Engineer: The target is prefoldin subunit beta from a Candidatus Woesearchaeota archaeon: MEEEKIRKLQQLEHNMQTLMMQRQSFQSQLLDIESAERELEKPQKEIYKIMGTIMVSISQKDIQSELTEKREILNLRVKSIEKQESSLKQESEKIKKEVLEKLKK

The starting nanobody, numbered sequentially, is: QVQLVQSGGGLVQAGGSLRLSCAASVRILSKGDMGWYRQAPGKQRELVADINPLGVLAYADSGKGRFTISRDNAKNTVYLQMNRLKPEDTAVYYCHAFLDVKTIKQAWGQGTQVTVSS

Folding the sequences together gives this model.
Amino acid sequence: MEEEKIRKLQQLEHNMQTLMMQRQSFQSQLLDIESAERELEKPQKEIYKIMGTIMVSISQKDIQSELTEKREILNLRVKSIEKQESSLKQESEKIKKEVLEKLKK
Amino acid sequence: QVQLVQSGGGLVQAGGSLRLSCAASVRILSKGDMGWYRQAPGKQRELVADINPLGVLAYADSGKGRFTISRDNAKNTVYLQMNRLKPEDTAVYYCHAFLDVKTIKQAWGQGTQVTVSS
């Protein structure tokens, strides 16, 4: 019984770390988008987009539209992941309290 | 290409209930984050509820305790049960799938109107 709760805590911690890494990846992408938007405040002669292993030419208007869409989606995803992290944290704290109560005997 | 087809919605009196459905054209519901977002006139699109591949749920504070997201993998369908509806829940509700973190692969449903009269 206590071994099952300890294994559950380990799984919850793993899942929270996975979510944190996803959130950090999105937040890193948001910083890159913000940096690119600052560079596009100036006219650019040639703009390229990386697509896998190749670079493809793209107009300034088209990339600005794409960055706006990506920023919106990433902001929504970060909010969802934060709620998921909070849910796992609450479950983890509940199980920790149950384990500590058993240890008091 | 992933297509999300929504059903449900409509006009309901305050205090009533509605159930929204979102069917995927291919088997992706257990592989991606699925959820519901809404947009009221003049407002930004906001999270309502989400479920990830691990089964972890997210709910926005505005609907917490009143709304329930669920998933039926056999039918490739995600549901939003909305209870004790209020006029401020009036919005277009969108189903959303997020499939890949690195490429930002995602899909939206067509939207369904929910109108709650006082």

Analyst: All structures and binding outcomes here are computed, not measured.

Engineer: The first trial is V101→P/I104→V/Q106→S, in the binder's CDR3. V101 touches target Q22, F26 and Q29, I104 target K70 and L74, and Q106 target I73. Could this cost some grip?

Analyst: No, the predicted grip tightens, making this the parent for further edits. P101 keeps target F26 and a backbone hydrogen bond to Q29, V104 keeps both partners, and S106 loses contact. Proline may steady the loop, but no edit is isolated.

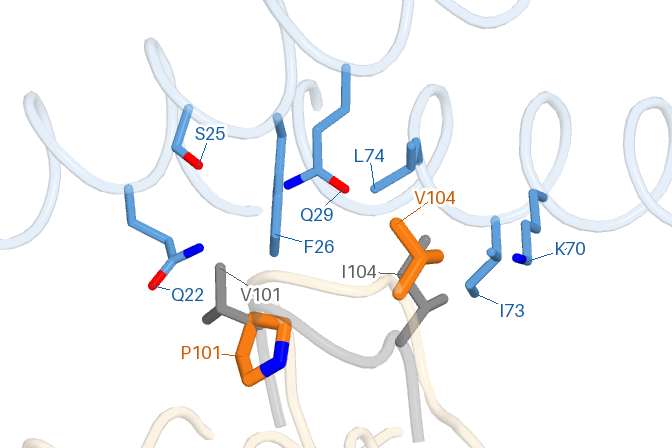
V101→P/I104→V near target F26, Q29, K70 and L74, with old side chains gray, new ones orange and target residues blue. Throughout, dashed lines are the polar contacts of just the one model drawn; the description keeps to bonds found in a majority of the models.

Engineer: Does L57→P/K102→V compromise binding? The old residues only graze target Q84 and Q29, respectively.

Analyst: Yes, severely in the prediction, and no reliable pose emerges. Proline may distort the CDR2 backbone.

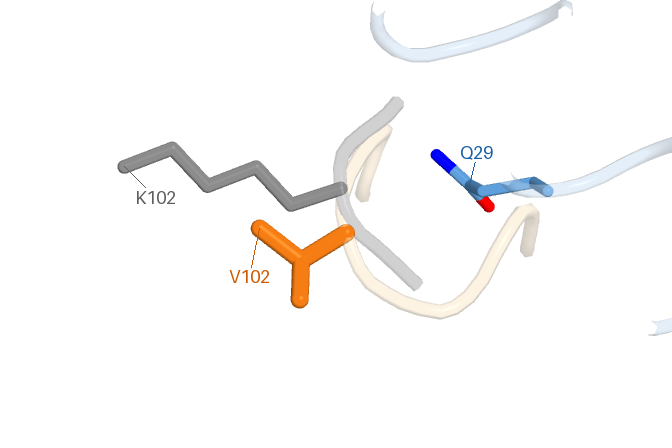
K102→V beside target Q29.

Engineer: Would D33→E/V56→L/P101→A be worth keeping? D33 forms a salt bridge with target R77, V56 contacts target Q84 and L88, and P101 target F26 and Q29.

Analyst: No, predicted binding declines. E33 keeps the bridge, but L56 shifts to target L19 and A101 disengages, probably weakening the hold of both loops.

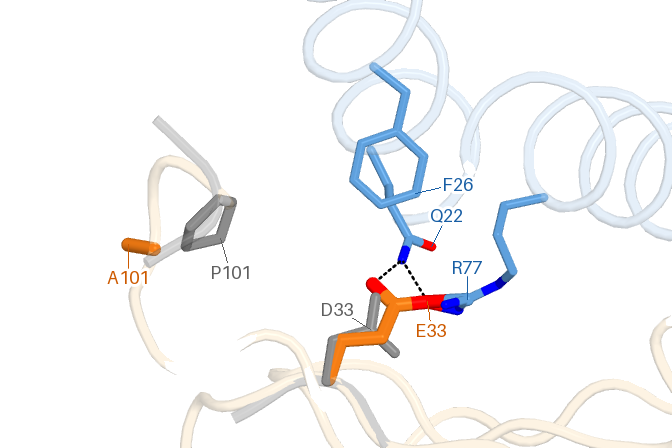
D33→E/P101→A near target Q22, F26 and R77, with the old binder overlaid on the new pose.

Engineer: Is N52→Q worse than the parent? N52, in CDR2, hydrogen-bonds to target Q84.

Analyst: Yes, it is predicted to be worse. Q52 lies against target L19 instead, and binder V56 also loses its bond to target Q84. The longer amide seems to unsettle the loop.

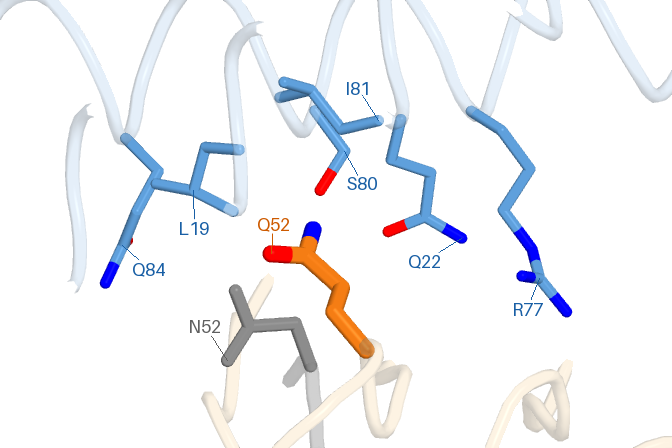
N52→Q near target L19 and Q84.

Engineer: Characterise the outcome of F98→L, in CDR3. F98 rests against target F26, I73 and R77.

Analyst: Improved binding is predicted, so this becomes the parent. L98 retains target F26 and R77. Binder Y37, R45 and T103 gain contacts with target R77, E72 and K70, respectively, although binder D33 loses its salt bridge. The smaller hydrophobic side chain may let the surfaces settle together.

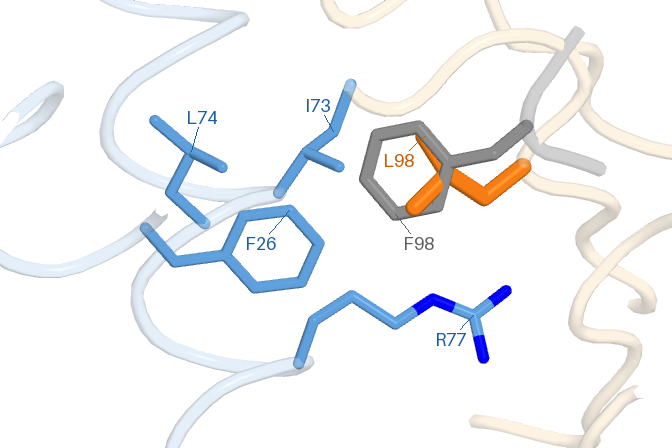
F98→L among target F26, I73 and R77.

Engineer: Could L54→F/L98→F loosen the grip? L54 touches target N15 and T18, and L98 target F26 and R77.

Analyst: Yes, the modelled grip loosens sharply. Both rings keep those partners, but binder Y37 and R45 lose the contacts just gained. Restoring F98 probably contributes.

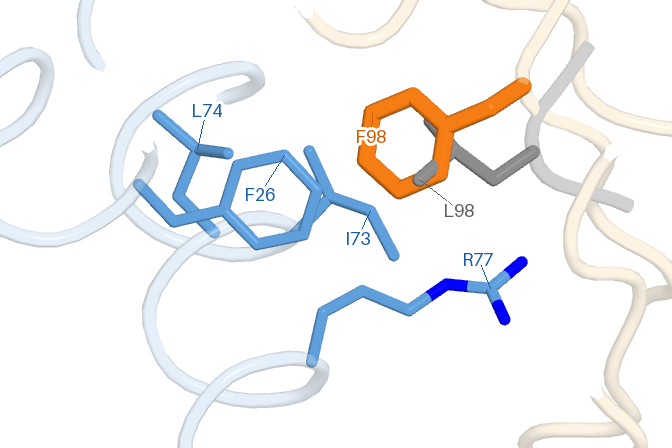
L98→F near target F26 and R77.

Engineer: Does G32→V, in CDR1, compromise binding? G32 has no lasting target contact.

Analyst: No, it roughly matches the parent in the prediction and is not adopted. V32 also stays clear. Binder D33 regains its bridge to target R77 while binder H96 loses a hydrogen bond there, perhaps an even trade.

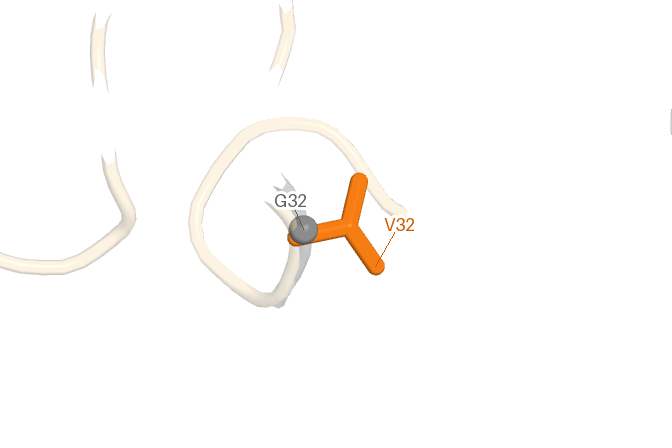
G32→V, with no target residue close enough to show.

Engineer: Would D33→P/A97→L be worth adopting? D33's backbone hydrogen-bonds to target R77, which binder A97 merely brushes.

Analyst: Yes, predicted binding improves, giving a new parent. P33 keeps the bond and adds packing against target R77, while L97 remains marginal. The ring may fix a useful backbone shape, though either edit could be responsible.

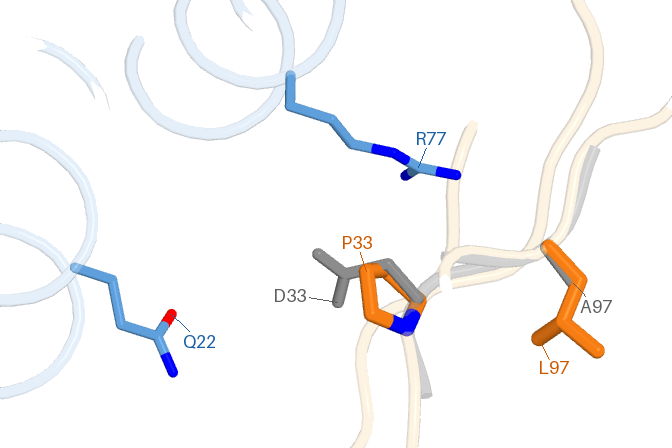
D33→P/A97→L near target Q22 and R77.

Engineer: Is S30→G/L98→F/K102→F a worse binder? S30 has no steady partner, L98 meets target F26 and R77, and K102 skims target Q29.

Analyst: Yes, it is computed to be worse. F102 gains target M21, Q22 and S25, but binder P33 loses its bond to target R77, and binder Y37 its packing there. Those losses may outweigh the gains.

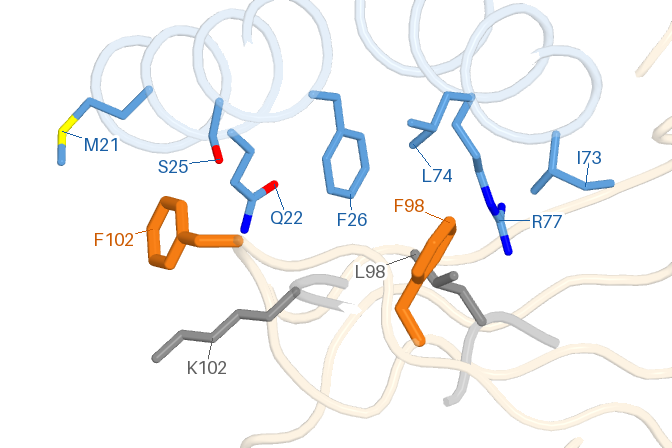
L98→F/K102→F near target M21, S25, F26 and R77.

Engineer: Characterise G32→V/L98→F/K105→E. Of the old residues, only L98 has steady partners, target F26 and R77.

Analyst: Impaired binding is predicted. E105 pairs with target K70 but approaches the like-charged target E66. Binder P33 and Y37 again lose contacts with target R77, suggesting that F98 disturbs that site.

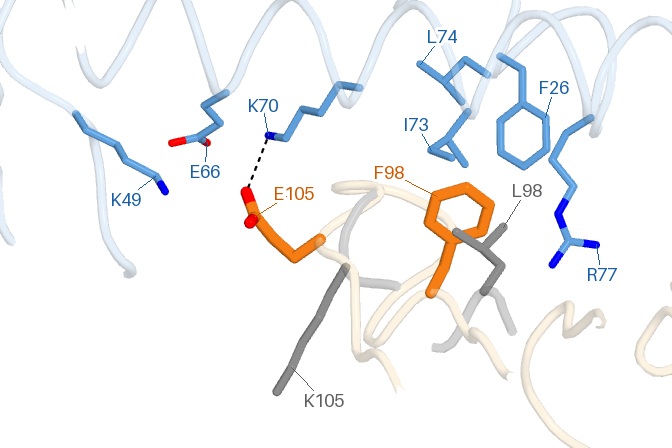
L98→F/K105→E near target F26, E66, K70 and R77.

Engineer: Could P33→L cost some grip? P33 packs against target R77 and bonds to it through the backbone.

Analyst: Yes, the predicted grip is far looser. L33 keeps the bond but loses the packing, so proline's compact ring probably fits better.

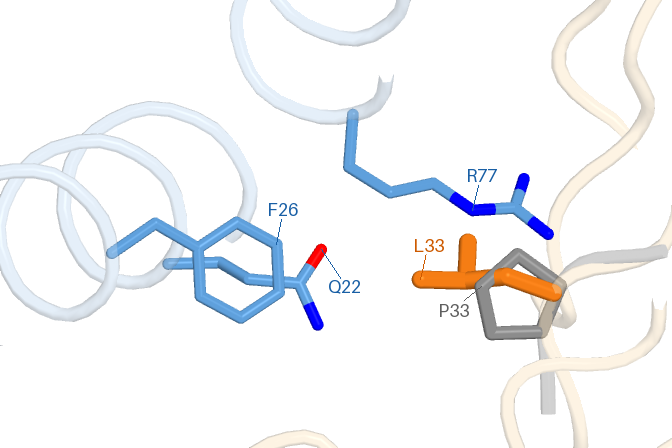
P33→L near target Q22, F26 and R77.

Engineer: Does N52→H/L54→N compromise binding? N52 bonds to target Q84, and L54 leans on target N15.

Analyst: Yes, modelled binding suffers. H52 turns to target L19 and Q22, and N54 hardly makes contact. As with glutamine at 52, leaving target Q84 is a plausible cost.

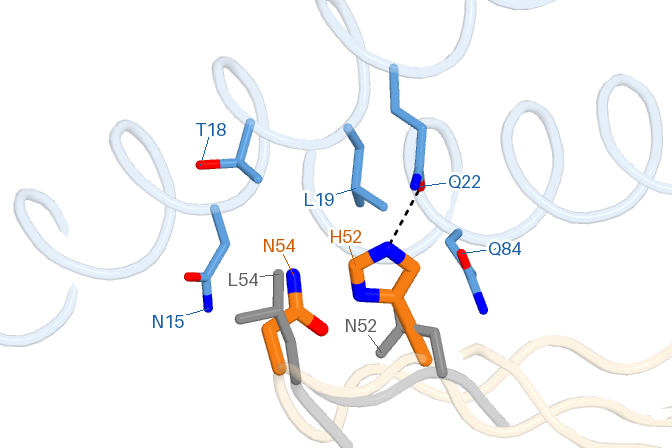
N52→H/L54→N near target N15, L19, Q22 and Q84.

Engineer: Would G35→V/L57→Q/V104→W be worth keeping? G35 grazes target R77, L57 skims target Q84 and S87, and V104 sits against target K70, I73 and L74.

Analyst: No, expected binding declines. W104 keeps those partners and Q57 has none. V35 presses on target R77, which loses its hydrogen bonds to binder P33 and Y37, possibly through crowding.

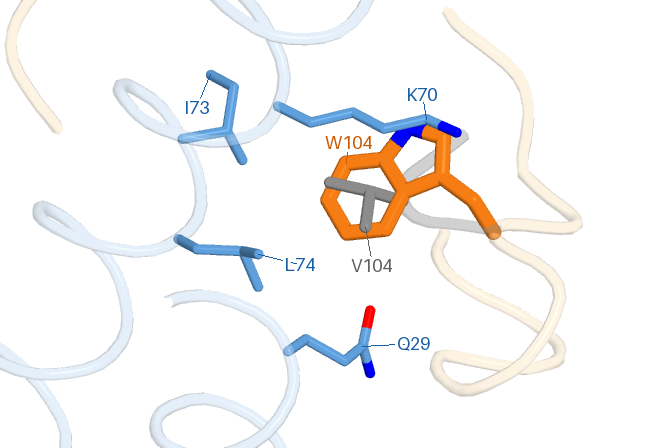
V104→W against target K70, I73 and L74.

Engineer: Is K102→F alone worse? K102 scarcely reaches target Q29.

Analyst: No, it is predicted to be about equivalent, and the parent stays. F102 is just as peripheral, which probably explains the tolerance.

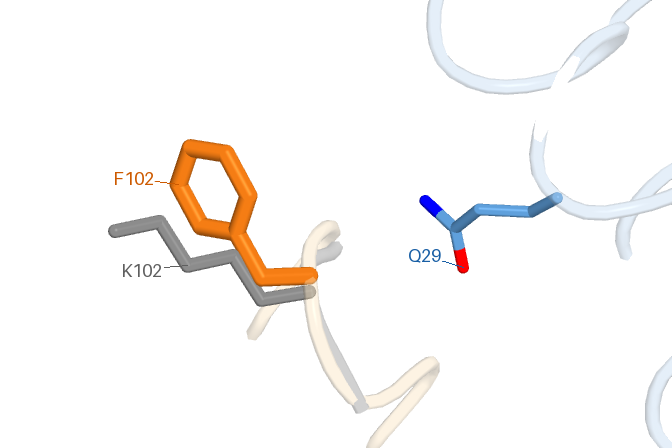
K102→F beside target Q29.

Engineer: Characterise D50→E/K102→I/T103→Y. D50, in CDR2, salt-bridges target R77 and hydrogen-bonds target S80 and Q84. K102 brushes target Q29, and T103's backbone bonds to target K70.

Analyst: Predicted binding is impaired. E50 and I102 preserve the old contacts, but Y103 loses its bond, and binder P33 and Y37 lose theirs to target R77. The longer acid may nudge that arginine aside.

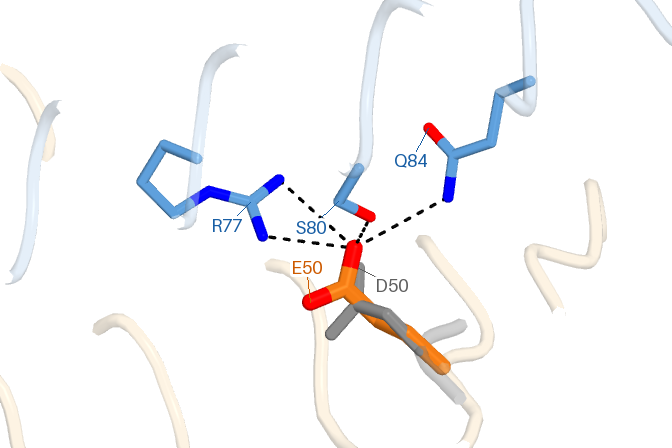
D50→E near target R77, S80 and Q84.

Engineer: Could D50→T/L54→R/T103→E weaken the grip? D50 holds target R77, S80 and Q84, L54 touches target N15, and T103 target K70.

Analyst: Yes, the computed grip weakens greatly, with no trustworthy pose. Removing the acid that faces target R77 is one possible cause.

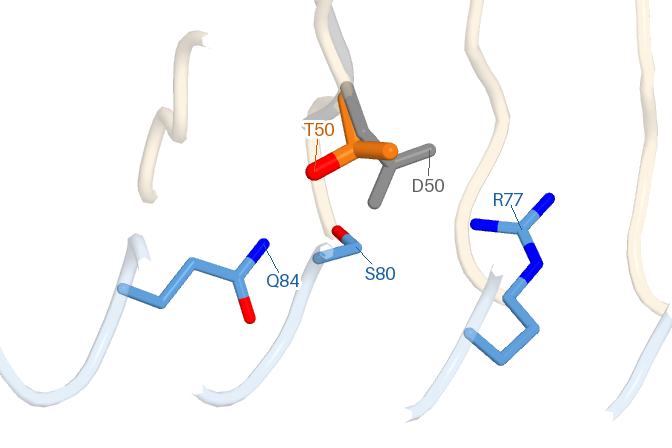
D50→T overlaid on the parent's pose, near target R77, S80 and Q84.

Engineer: Does P33→V, replacing the ring against target R77, compromise binding?

Analyst: Yes, predicted binding falls steeply, and the binder cannot be placed reliably. Together with the leucine result, this suggests that hydrophobicity cannot replace proline's shape.

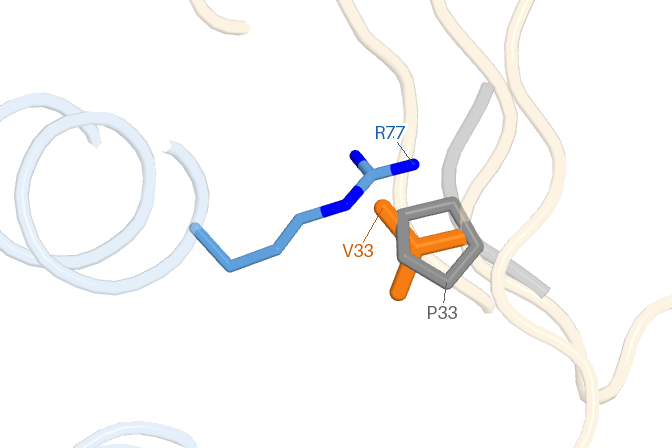
P33→V beside target R77.

Engineer: Would G35→H/D50→I/L97→F be worth adopting? G35 and L97 lightly touch target R77, while D50 bonds to target R77, S80 and Q84.

Analyst: No, modelled binding declines drastically, leaving no dependable contacts to read. Added bulk and lost charge around target R77 may both hurt.

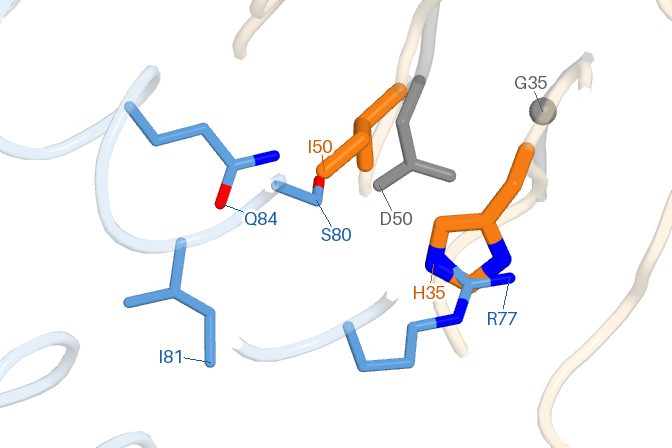
G35→H/D50→I overlaid on the parent's pose, near target R77, S80 and Q84.

Engineer: Is D50→Y/H96→Y worse? D50 salt-bridges target R77, and H96 hydrogen-bonds to it.

Analyst: Yes, it is predicted to be far worse, without a convincing pose. Two large neutral rings probably suit the arginine poorly.

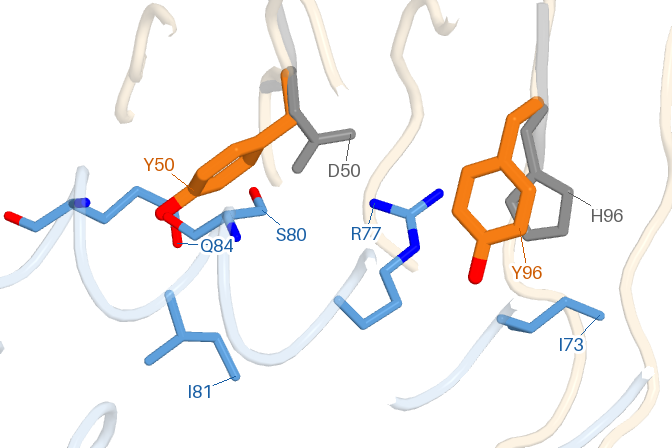
D50→Y/H96→Y overlaid on the parent's pose, near target I73, R77 and Q84.

Engineer: Which design is best overall?

Analyst: The one carrying D33→P/A97→L/F98→L/V101→P/I104→V/Q106→S. Its predicted binding is far better than the starting design's, with moderate confidence in the interface. Its sequence is: QVQLVQSGGGLVQAGGSLRLSCAASVRILSKGPMGWYRQAPGKQRELVADINPLGVLAYADSGKGRFTISRDNAKNTVYLQMNRLKPEDTAVYYCHLLLDPKTVKSAWGQGTQVTVSS

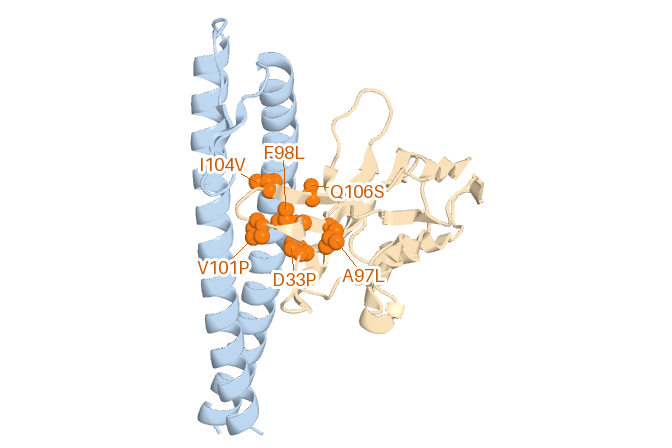
The final complex, with the target pale blue, the binder pale orange and changed side chains as orange spheres.

Engineer: What does this target want from a binder?

Analyst: The predictions favor a close fit around target R77: the binder supplies proline at 33, a short acid at 50, leucine at 98, and hydrogen bonds from Y37 and H96. They also favor asparagine at binder 52, facing target Q84. Compact nonpolar side chains at binder 56, 101 and 104 cover target L88, F26 and L74, respectively, while binder R45 and D61 pair with target E72 and K83.

In the binder, the predictions argue against leucine or valine at 33, glutamine at 52 and phenylalanine at 98. Replacing D50 or enlarging G35 also looks unfavorable, though those edits always come with others. Valine at 32 and phenylalanine at 102 each make little predicted difference.